Substitutions in an antibody Fv against the NrdR ATP-cone domain

The target is the ATP-cone domain of the transcriptional repressor NrdR from Streptococcus pneumoniae: LVVVKKDGTREQFSRDKIFNGIIRSAQKRPVSSDEINMVVNRIEQKLRGRNENEIQSEDIGSLVMEELAELDEITYVRFASVYRSFKDVSE

The starting Fv, with heavy (HC) and light (LC) chains each numbered sequentially: VH: QVQLVQSGAEVKKPGASVKVSCKASGYTFTRSFMHWVRQAPGQGLEWVGWIFPKKESAFYAQKFRGRVTMTRDTSISTAYMELSRLRSDDTAVYYCARELVINPAPIQAFDPWGRGTLVTVSS VL: QAVLTQPPSVSGAPGQRVTISCTGSSSFSGGGNVVHWYQQLPGTAPKLLIYENDERLSGVPDRFSGSKSGTSASLAITGLQAEDEADYYCQSFDLSSITFVFGGGTQLTVL

Co-folded model of the target and the binder:
Amino acid sequence: LVVVKKDGTREQFSRDKIFNGIIRSAQKRPVSSDEINMVVNRIEQKLRGRNENEIQSEDIGSLVMEELAELDEITYVRFASVYRSFKDVSE
Amino acid sequence: QVQLVQSGAEVKKPGASVKVSCKASGYTFTRSFMHWVRQAPGQGLEWVGWIFPKKESAFYAQKFRGRVTMTRDTSISTAYMELSRLRSDDTAVYYCARELVINPAPIQAFDPWGRGTLVTVSS
Amino acid sequence: QAVLTQPPSVSGAPGQRVTISCTGSSSFSGGGNVVHWYQQLPGTAPKLLIYENDERLSGVPDRFSGSKSGTSASLAITGLQAEDEADYYCQSFDLSSITFVFGGGTQLTVL
Repeated sequence: LVVVKKDGTREQFSRDKIFNGIIRSAQKRPVSSDEINMVVNRIEQKLRGRNENEIQSEDIGSLVMEELAELDEITYVRFASVYRSFKDVSE
Repeated sequence: QVQLVQSGAEVKKPGASVKVSCKASGYTFTRSFMHWVRQAPGQGLEWVGWIFPKKESAFYAQKFRGRVTMTRDTSISTAYMELSRLRSDDTAVYYCARELVINPAPIQAFDPWGRGTLVTVSS
Repeated sequence: QAVLTQPPSVSGAPGQRVTISCTGSSSFSGGGNVVHWYQQLPGTAPKLLIYENDERLSGVPDRFSGSKSGTSASLAITGLQAEDEADYYCQSFDLSSITFVFGGGTQLTVL
């Protein structure tokens, strides 16, 4: 599964990049690593269920934002700020 | 077209409370933060806080913590801001404003704004 | 405490170029803080003009432009018109305190 970034570069899909991005935004929030793992699992399942070899990084960003809005709104606000500044989910 | 329609002007005495409403239309109310911003006469803009309507979760500027409560009613797409223990320096126009989302993220800028609700606090 | 500083006023003649600065305190330093710009015409609500430093909201004339370098952002208005007479605010988000911060505002007078 290949991720196409906004600048056109390609990289392999990485669960760890998504997980680490979320955990940084969830610092000092009542959000467990198990909850974050479940978020990442749902995102991966949705992406792989599309039966596509390539996905846009924006699609990952949209799924993360949807999940974080349910998980913890402070984590969501922090993640949105970092995402806009670096233009991709895991930069 | 996105619209934010606010309740009418209010006159209050010091020590009272006021509750301002903001009815949203033209977008998915539960998916965008709603912010409240005030402007005292002849002064600049001052951020009061936000509410995330999906979870009725709010975050307030430190200056207002303990006096402000933000709520919403999703069945009528309406946000509310209540400010208690009013003082004369709370006299201001109170705006609601939607945080703009440009896929995939909220951009932490506000569009549109309501027309504002003048709250006058005088003895 | 995060602060955005703007000049209190600027002026220009019709057709000229003016700029309005917005300078962040040291707590805003670094590349992660973007700046947004609003116009407030007399007696009206603020209106978003520029978001994320330099992106023009749809419907905003191209004579309005924004830029940012370090802790300093700028709104430029070329071809100044009488209807541009308004107050202008910059705004940013402070991640460390989870607060939204406005500059003090700049009153533009068209002479």

Every structure and effect here comes from comparing computed models of the complex, and none is measured.

1. With the starting Fv as the template, what do HC F52N, K55Y, I102Q and A105L do? Predicted binding is about the same, so the template stays. HC N52 trades packing against target A69 and Y76 for a hydrogen bond to E73. HC Y55 hydrogen-bonds to target E70, but the salt bridges from HC positions 54 and 55 disappear. New contacts may roughly offset the lost ones.

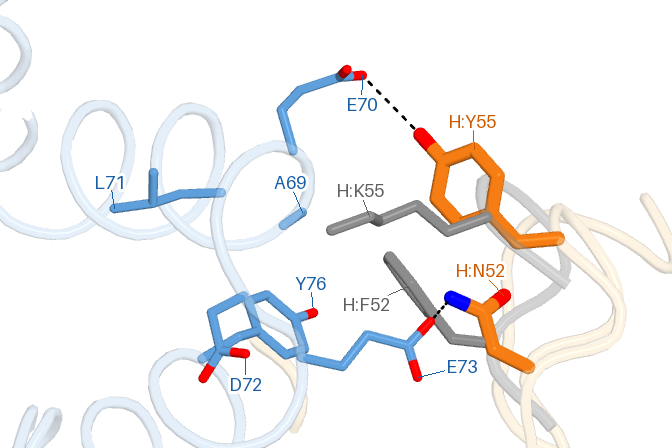
HC K55Y and F52N near target A69, E70, E73 and Y76, with old side chains gray, new ones orange and target residues blue. The close-ups each come from a single predicted structure, whose polar contacts are dashed; the description keeps to bonds found in a majority of the models.

2. How does the template respond to HC I102D, P104W and P106W? This step is predicted to destabilize the complex greatly. The prolines lie against target G61, S62, Y76, A80 and Y83, and the variant has no reliable pose to compare. Tryptophans may be too bulky here, or the loop may need proline's stiffness, though the aspartate could also contribute.

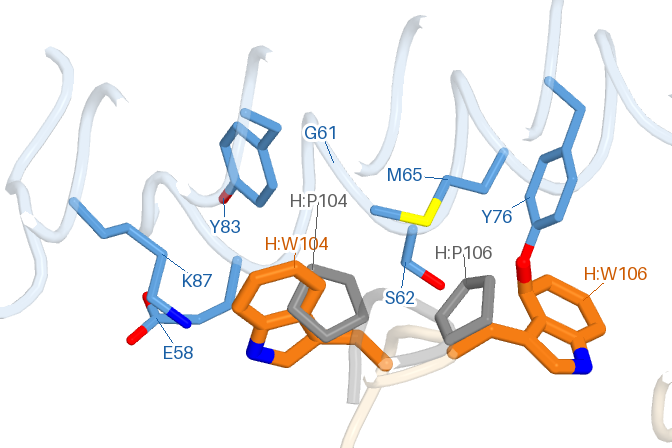
HC P104W and P106W with target G61, S62, M65, Y76 and Y83.

3. What about HC P53I, K55R and P106N with LC N33Q? The set is computed to be unfavorable. HC R55 preserves lysine's bonds to target E70 and E73. HC N106 hydrogen-bonds to target Y76 but gives up proline's packing against Y76 and A80, plausibly a poor exchange on a largely nonpolar patch.

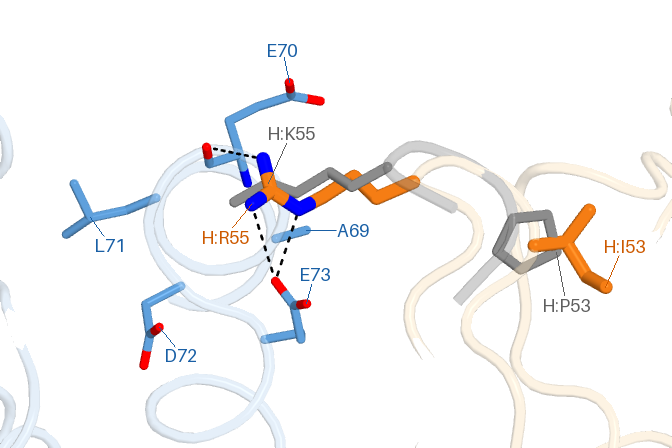
HC K55R and P53I alongside the target stretch from A69 to E73.

4. Suppose the substitutions are HC F52L and K54E with LC L95H: what follows? They are predicted to weaken binding. HC position 54 loses its salt bridge to target E70 and now sets a negative charge beside it, while HC L52 no longer rests on target A69 and Y76. Repulsion and lost packing probably outweigh the new hydrogen bonds between LC H95 and target R78.

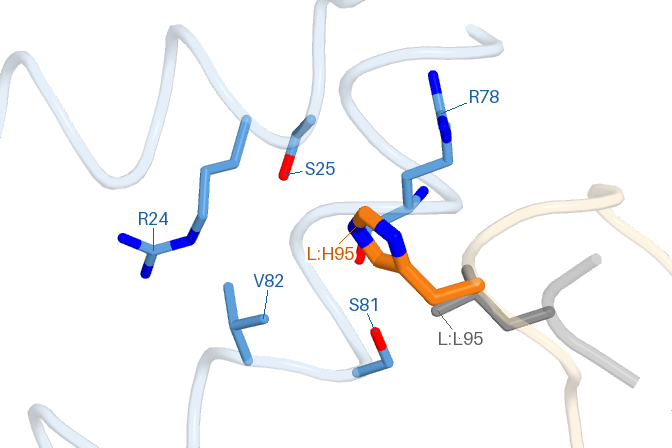
LC L95H with target R78, S81 and V82.

5. Where do HC F33E and A105M with LC F93W lead? Together they are predicted to destabilize the complex. HC M105 and LC W93 both reach target R84, but HC E33 retains little of phenylalanine's contact with target Y76 and V77. A carboxylate beside those hydrophobic side chains may be costly, although it is never tested alone.

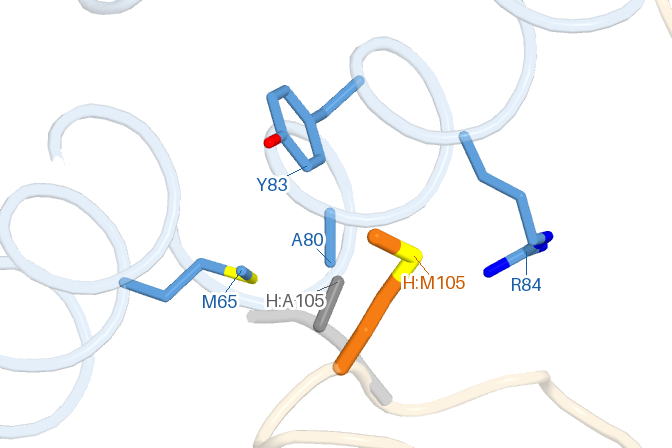
HC A105M among target M65, A80, Y83 and R84.

6. What is the effect of HC P104N and A105I with LC I98L? They are predicted to strengthen binding greatly, and the variant becomes the template. HC N104 hydrogen-bonds to target S62, which proline's side chain cannot do, as HC N103 lets go of it. HC I105 brings more hydrophobic surface than alanine to target M65 and Y83, HC P106 also reaches M65, and LC L98 stays on target R78. The loop seems to fit better, but the credit belongs to all three together.

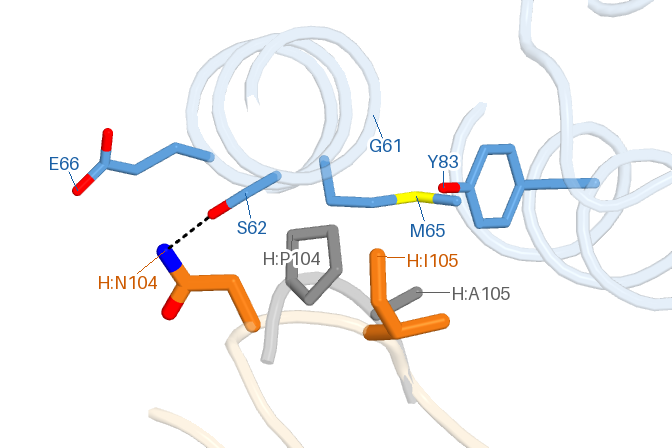
HC P104N and A105I near target S62, M65 and Y83, with the old binder overlaid on the new pose.

7. How do HC K54R, I107P and Q108H with LC L95I compare with this template? Computed binding hardly moves, and none is kept. HC R54 forms salt bridges to both target E66 and E70, and HC H108 preserves the hydrogen bond to the backbone of target V77. Lost packing, including HC F52 against target Y76, may cancel any gain.

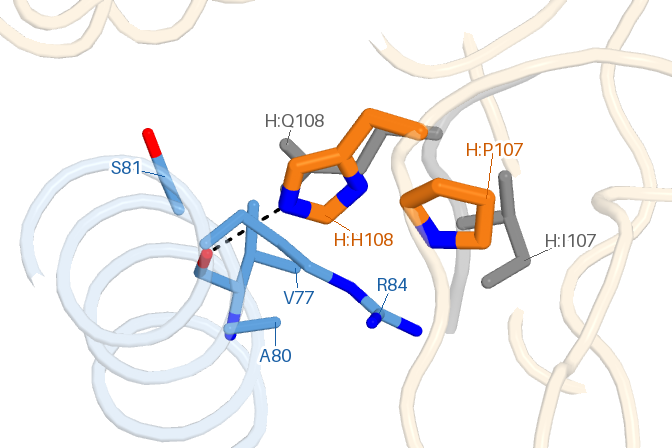
HC Q108H and I107P with target V77, A80, S81 and R84.

8. And if HC K54R and Q108H come with LC N33S instead? The step is computed to be roughly neutral, leaving the template unchanged. HC R54 pairs with target E70, HC H108 bonds to the backbone of target V77, and LC S33 only grazes target S85. Each does much the same job as the residue it replaces.

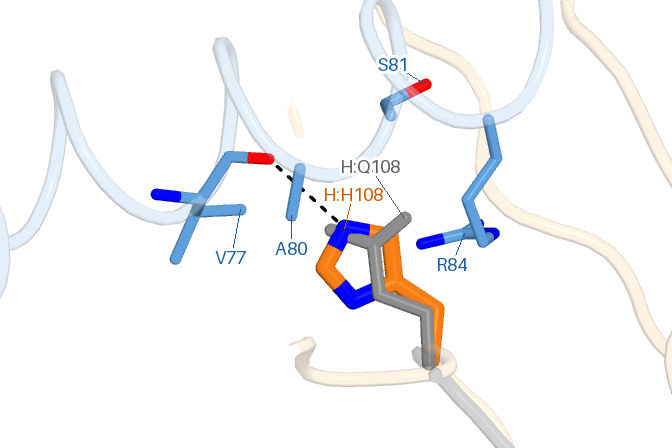
HC Q108H beside target V77, A80, S81 and R84.

9. What happens with HC P106H and I107D plus LC L98E? The combination is computed to be highly unfavorable. No dependable pose emerges, so only the old contacts offer clues. HC P106 sits against target M65, Y76 and A80, where histidine may fit poorly. The acids replace residues touching target R84 and R78, which suggests that a nearby arginine is not reason enough to add negative charge.

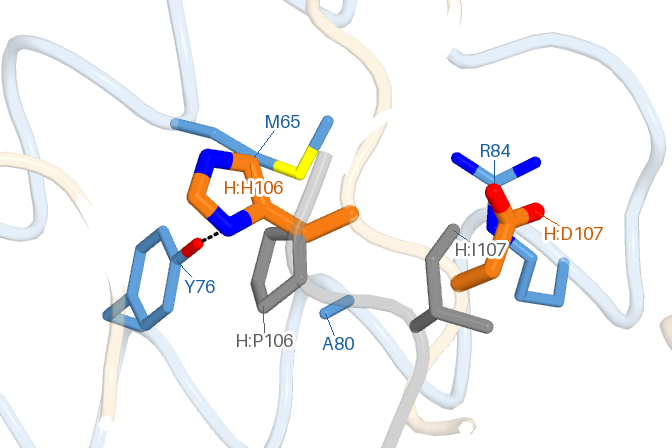
HC P106H and I107D with target M65, Y76, A80 and R84.

10. What comes of HC R31K, K54R and V101I? They are predicted to stabilize the complex slightly, and all three enter the template. HC R54 keeps the salt bridge to target E70, HC K31 just brushes target Y76, and HC I101 makes no lasting contact. These contacts do not explain the small gain.

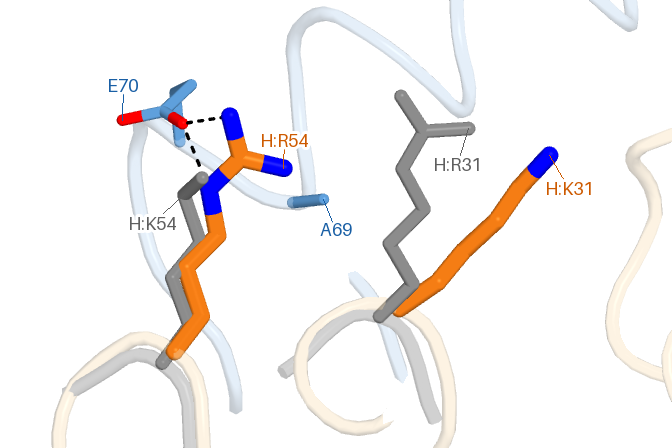
HC K54R and R31K with target A69 and E70.

11. Do HC S32H and Q108H with LC G31P and F93L shift the balance? Predicted binding stays about level, and the template stands. LC P31 gains a backbone hydrogen bond to target S85 and packs against F86. In possible compensation, LC L93 largely withdraws from target V77 and S81, and HC N104 loses a hydrogen bond to target S62.

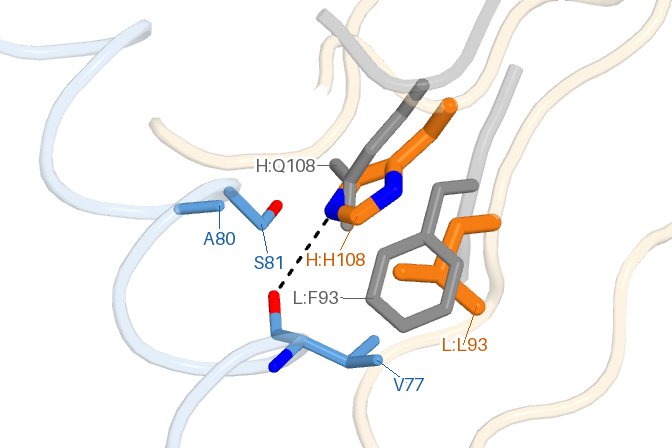
HC Q108H and LC F93L near target V77, A80 and S81.

12. How do HC P53I, N104G and Q108H fare? This trio is predicted to weaken binding. HC G104 has no side chain to replace asparagine's hydrogen bonds to target S62 and E66, whereas HC H108 still bonds to target V77. The lost bonds may matter, but so may removing HC P53, which could shape its loop without touching the target.

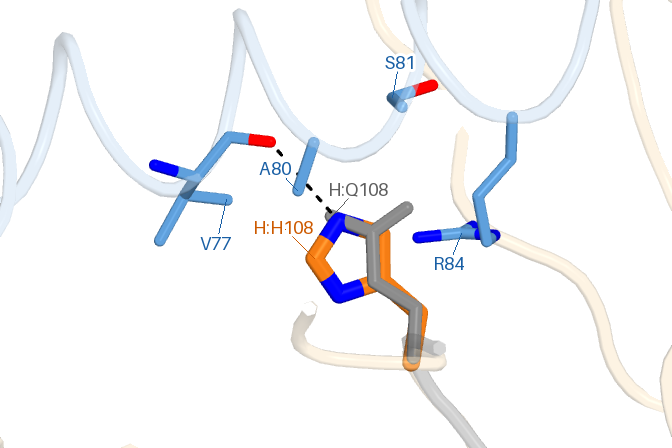
HC Q108H shown with target V77, A80, S81 and R84.

13. What should we expect from HC I107E with LC G31P, N33S and F93L? The step is computed to be slightly unfavorable. HC E107 bonds to target R84 through its backbone, with no salt bridge. Packing thins between LC L93 and target V77 and S81, and between HC P106 and target A80. New contacts form too, so no single cause stands out.

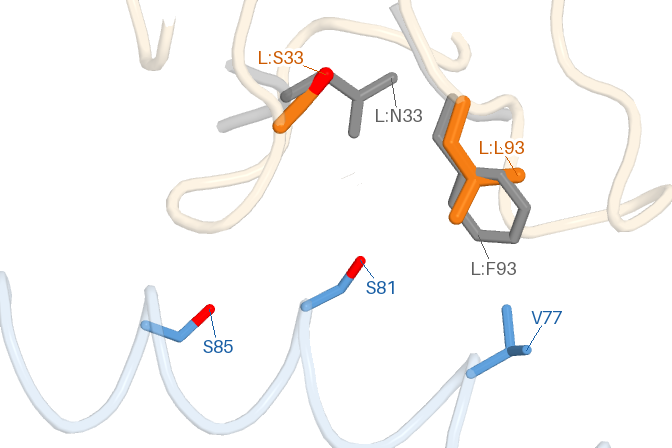
LC F93L and N33S with target V77, S81 and S85.

14. What if HC F33L and I107K accompany LC V35A and F93L? The four are predicted to strengthen binding slightly and are carried into the template. Both leucines only skim target V77, where the phenylalanines pack, and HC K107 scarcely meets target R84. Meanwhile HC Q108 and LC V34 gain contacts with target R84, and HC R54 with target A69. The interface may resettle, but the same R84 contacts appear in step 13, so they cannot be the whole explanation.

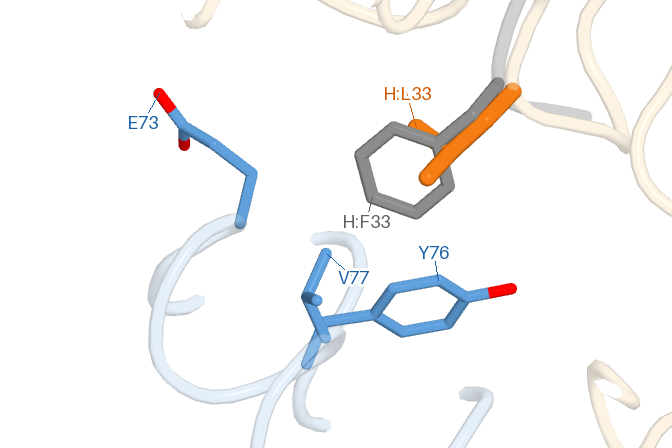
HC F33L beside target E73, Y76 and V77.

15. What do HC K55R and N104G with LC N33Y bring? There is little change in predicted binding, and the template is retained. HC R55 moves its salt bridge from target E73 to E70. HC G104 loses the hydrogen bonds to target S62, while the backbone of HC P106 gains one to target R84. Asparagine's bonds therefore seem dispensable in some settings.

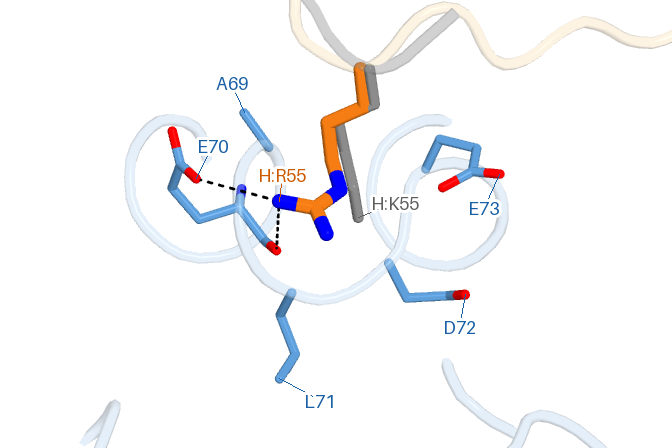
HC K55R near target A69, E70, D72 and E73.

16. Which way do HC F52I, N104F and Q108H move the design? They are predicted to destabilize the complex severely. HC F104 packs against target E58 and S62 without asparagine's hydrogen bonds. HC I52 loses target A69, and HC W50 and R54 shed packing too. Since HC H108 appears in several neutral steps, the bulky ring and the branched isoleucine are the likelier causes.

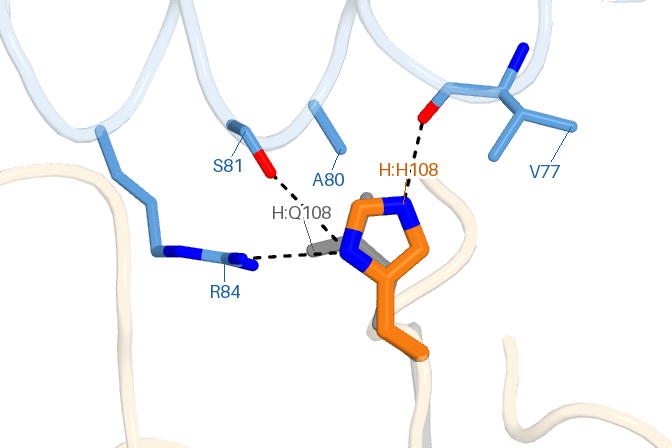
HC Q108H amid target V77, A80, S81 and R84.

17. What results from HC R54Y and S57H with LC E52Q? These substitutions are computed to be unfavorable. HC Y54 still touches target E70, and LC Q52 target R84, but the salt bridges at both binder positions are gone. HC H57 keeps serine's contacts with target E73. Neutral contacts appear to be a poor replacement for charge pairs, though the two losses cannot be separated.

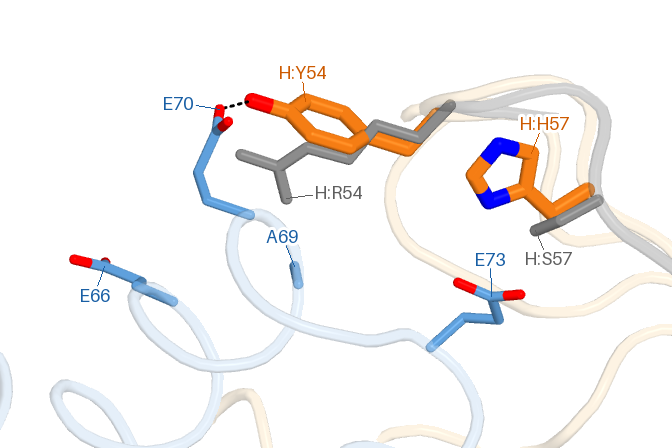
HC R54Y and S57H with target E66, A69, E70 and E73.

18. How does the complex take HC K55W and N104D with LC L95T? They are predicted to weaken binding, so the template remains. HC W55 forfeits the salt bridge to target E73, HC D104 puts a negative charge near target E66, and LC T95 no longer packs against target R78. The HC substitutions probably match this acidic surface less well.

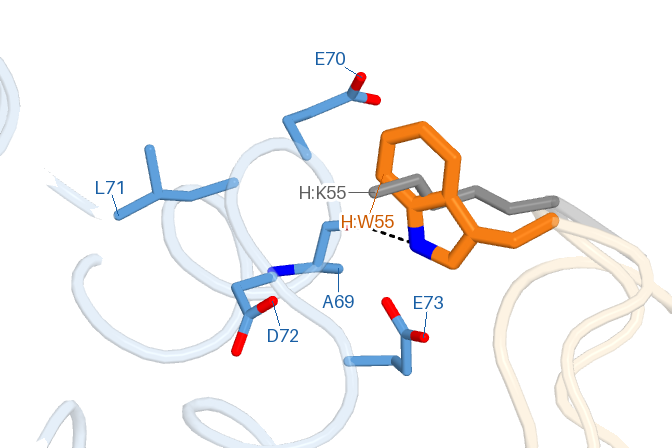
HC K55W next to target A69, E70 and E73.

The best design overall combines the substitutions of steps 6, 10 and 14, and is predicted to bind far more strongly than the starting Fv: VH: QVQLVQSGAEVKKPGASVKVSCKASGYTFTKSLMHWVRQAPGQGLEWVGWIFPRKESAFYAQKFRGRVTMTRDTSISTAYMELSRLRSDDTAVYYCARELIINNIPKQAFDPWGRGTLVTVSS VL: QAVLTQPPSVSGAPGQRVTISCTGSSSFSGGGNVAHWYQQLPGTAPKLLIYENDERLSGVPDRFSGSKSGTSASLAITGLQAEDEADYYCQSLDLSSLTFVFGGGTQLTVL

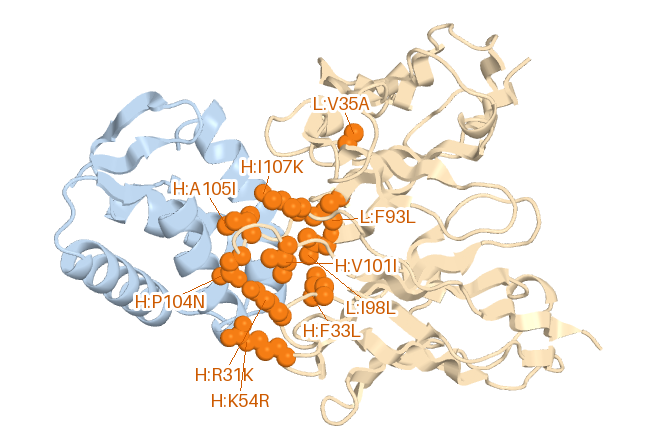
The whole final complex, with the target pale blue, the binder pale orange and side chains that differ from the start as orange spheres.

What, then, does this target want from a binder? At its acidic patch of E66, E70 and E73, the predictions favor positive charge: arginine or lysine at HC 54 and lysine at HC 55, with HC S57 adding a hydrogen bond. Aromatic HC W50, F52 and F59 cover neighboring target A69, I74, Y76 and V77.

In the third HC loop, the favored combination is a small, neutral hydrogen-bonding residue, HC N104, at target S62, followed by hydrophobic HC I105 and by HC P106 against target M65 and Y76. HC Q108 bonds to the backbone of target V77, a role histidine can also fill. LC E52 supplies the opposite charge for target R84, while aliphatic LC L95 and L98 lie along target R78. Aromatic rings appear optional at HC 33 and LC 93.

The predictions disfavor sets that replace HC P106, put a large aromatic at HC 104, remove the charges at HC 54 and LC 52 together, or place an acid at HC 33, 54, 104 or 107. Because every step changes several residues, each of these preferences is an inference from combinations.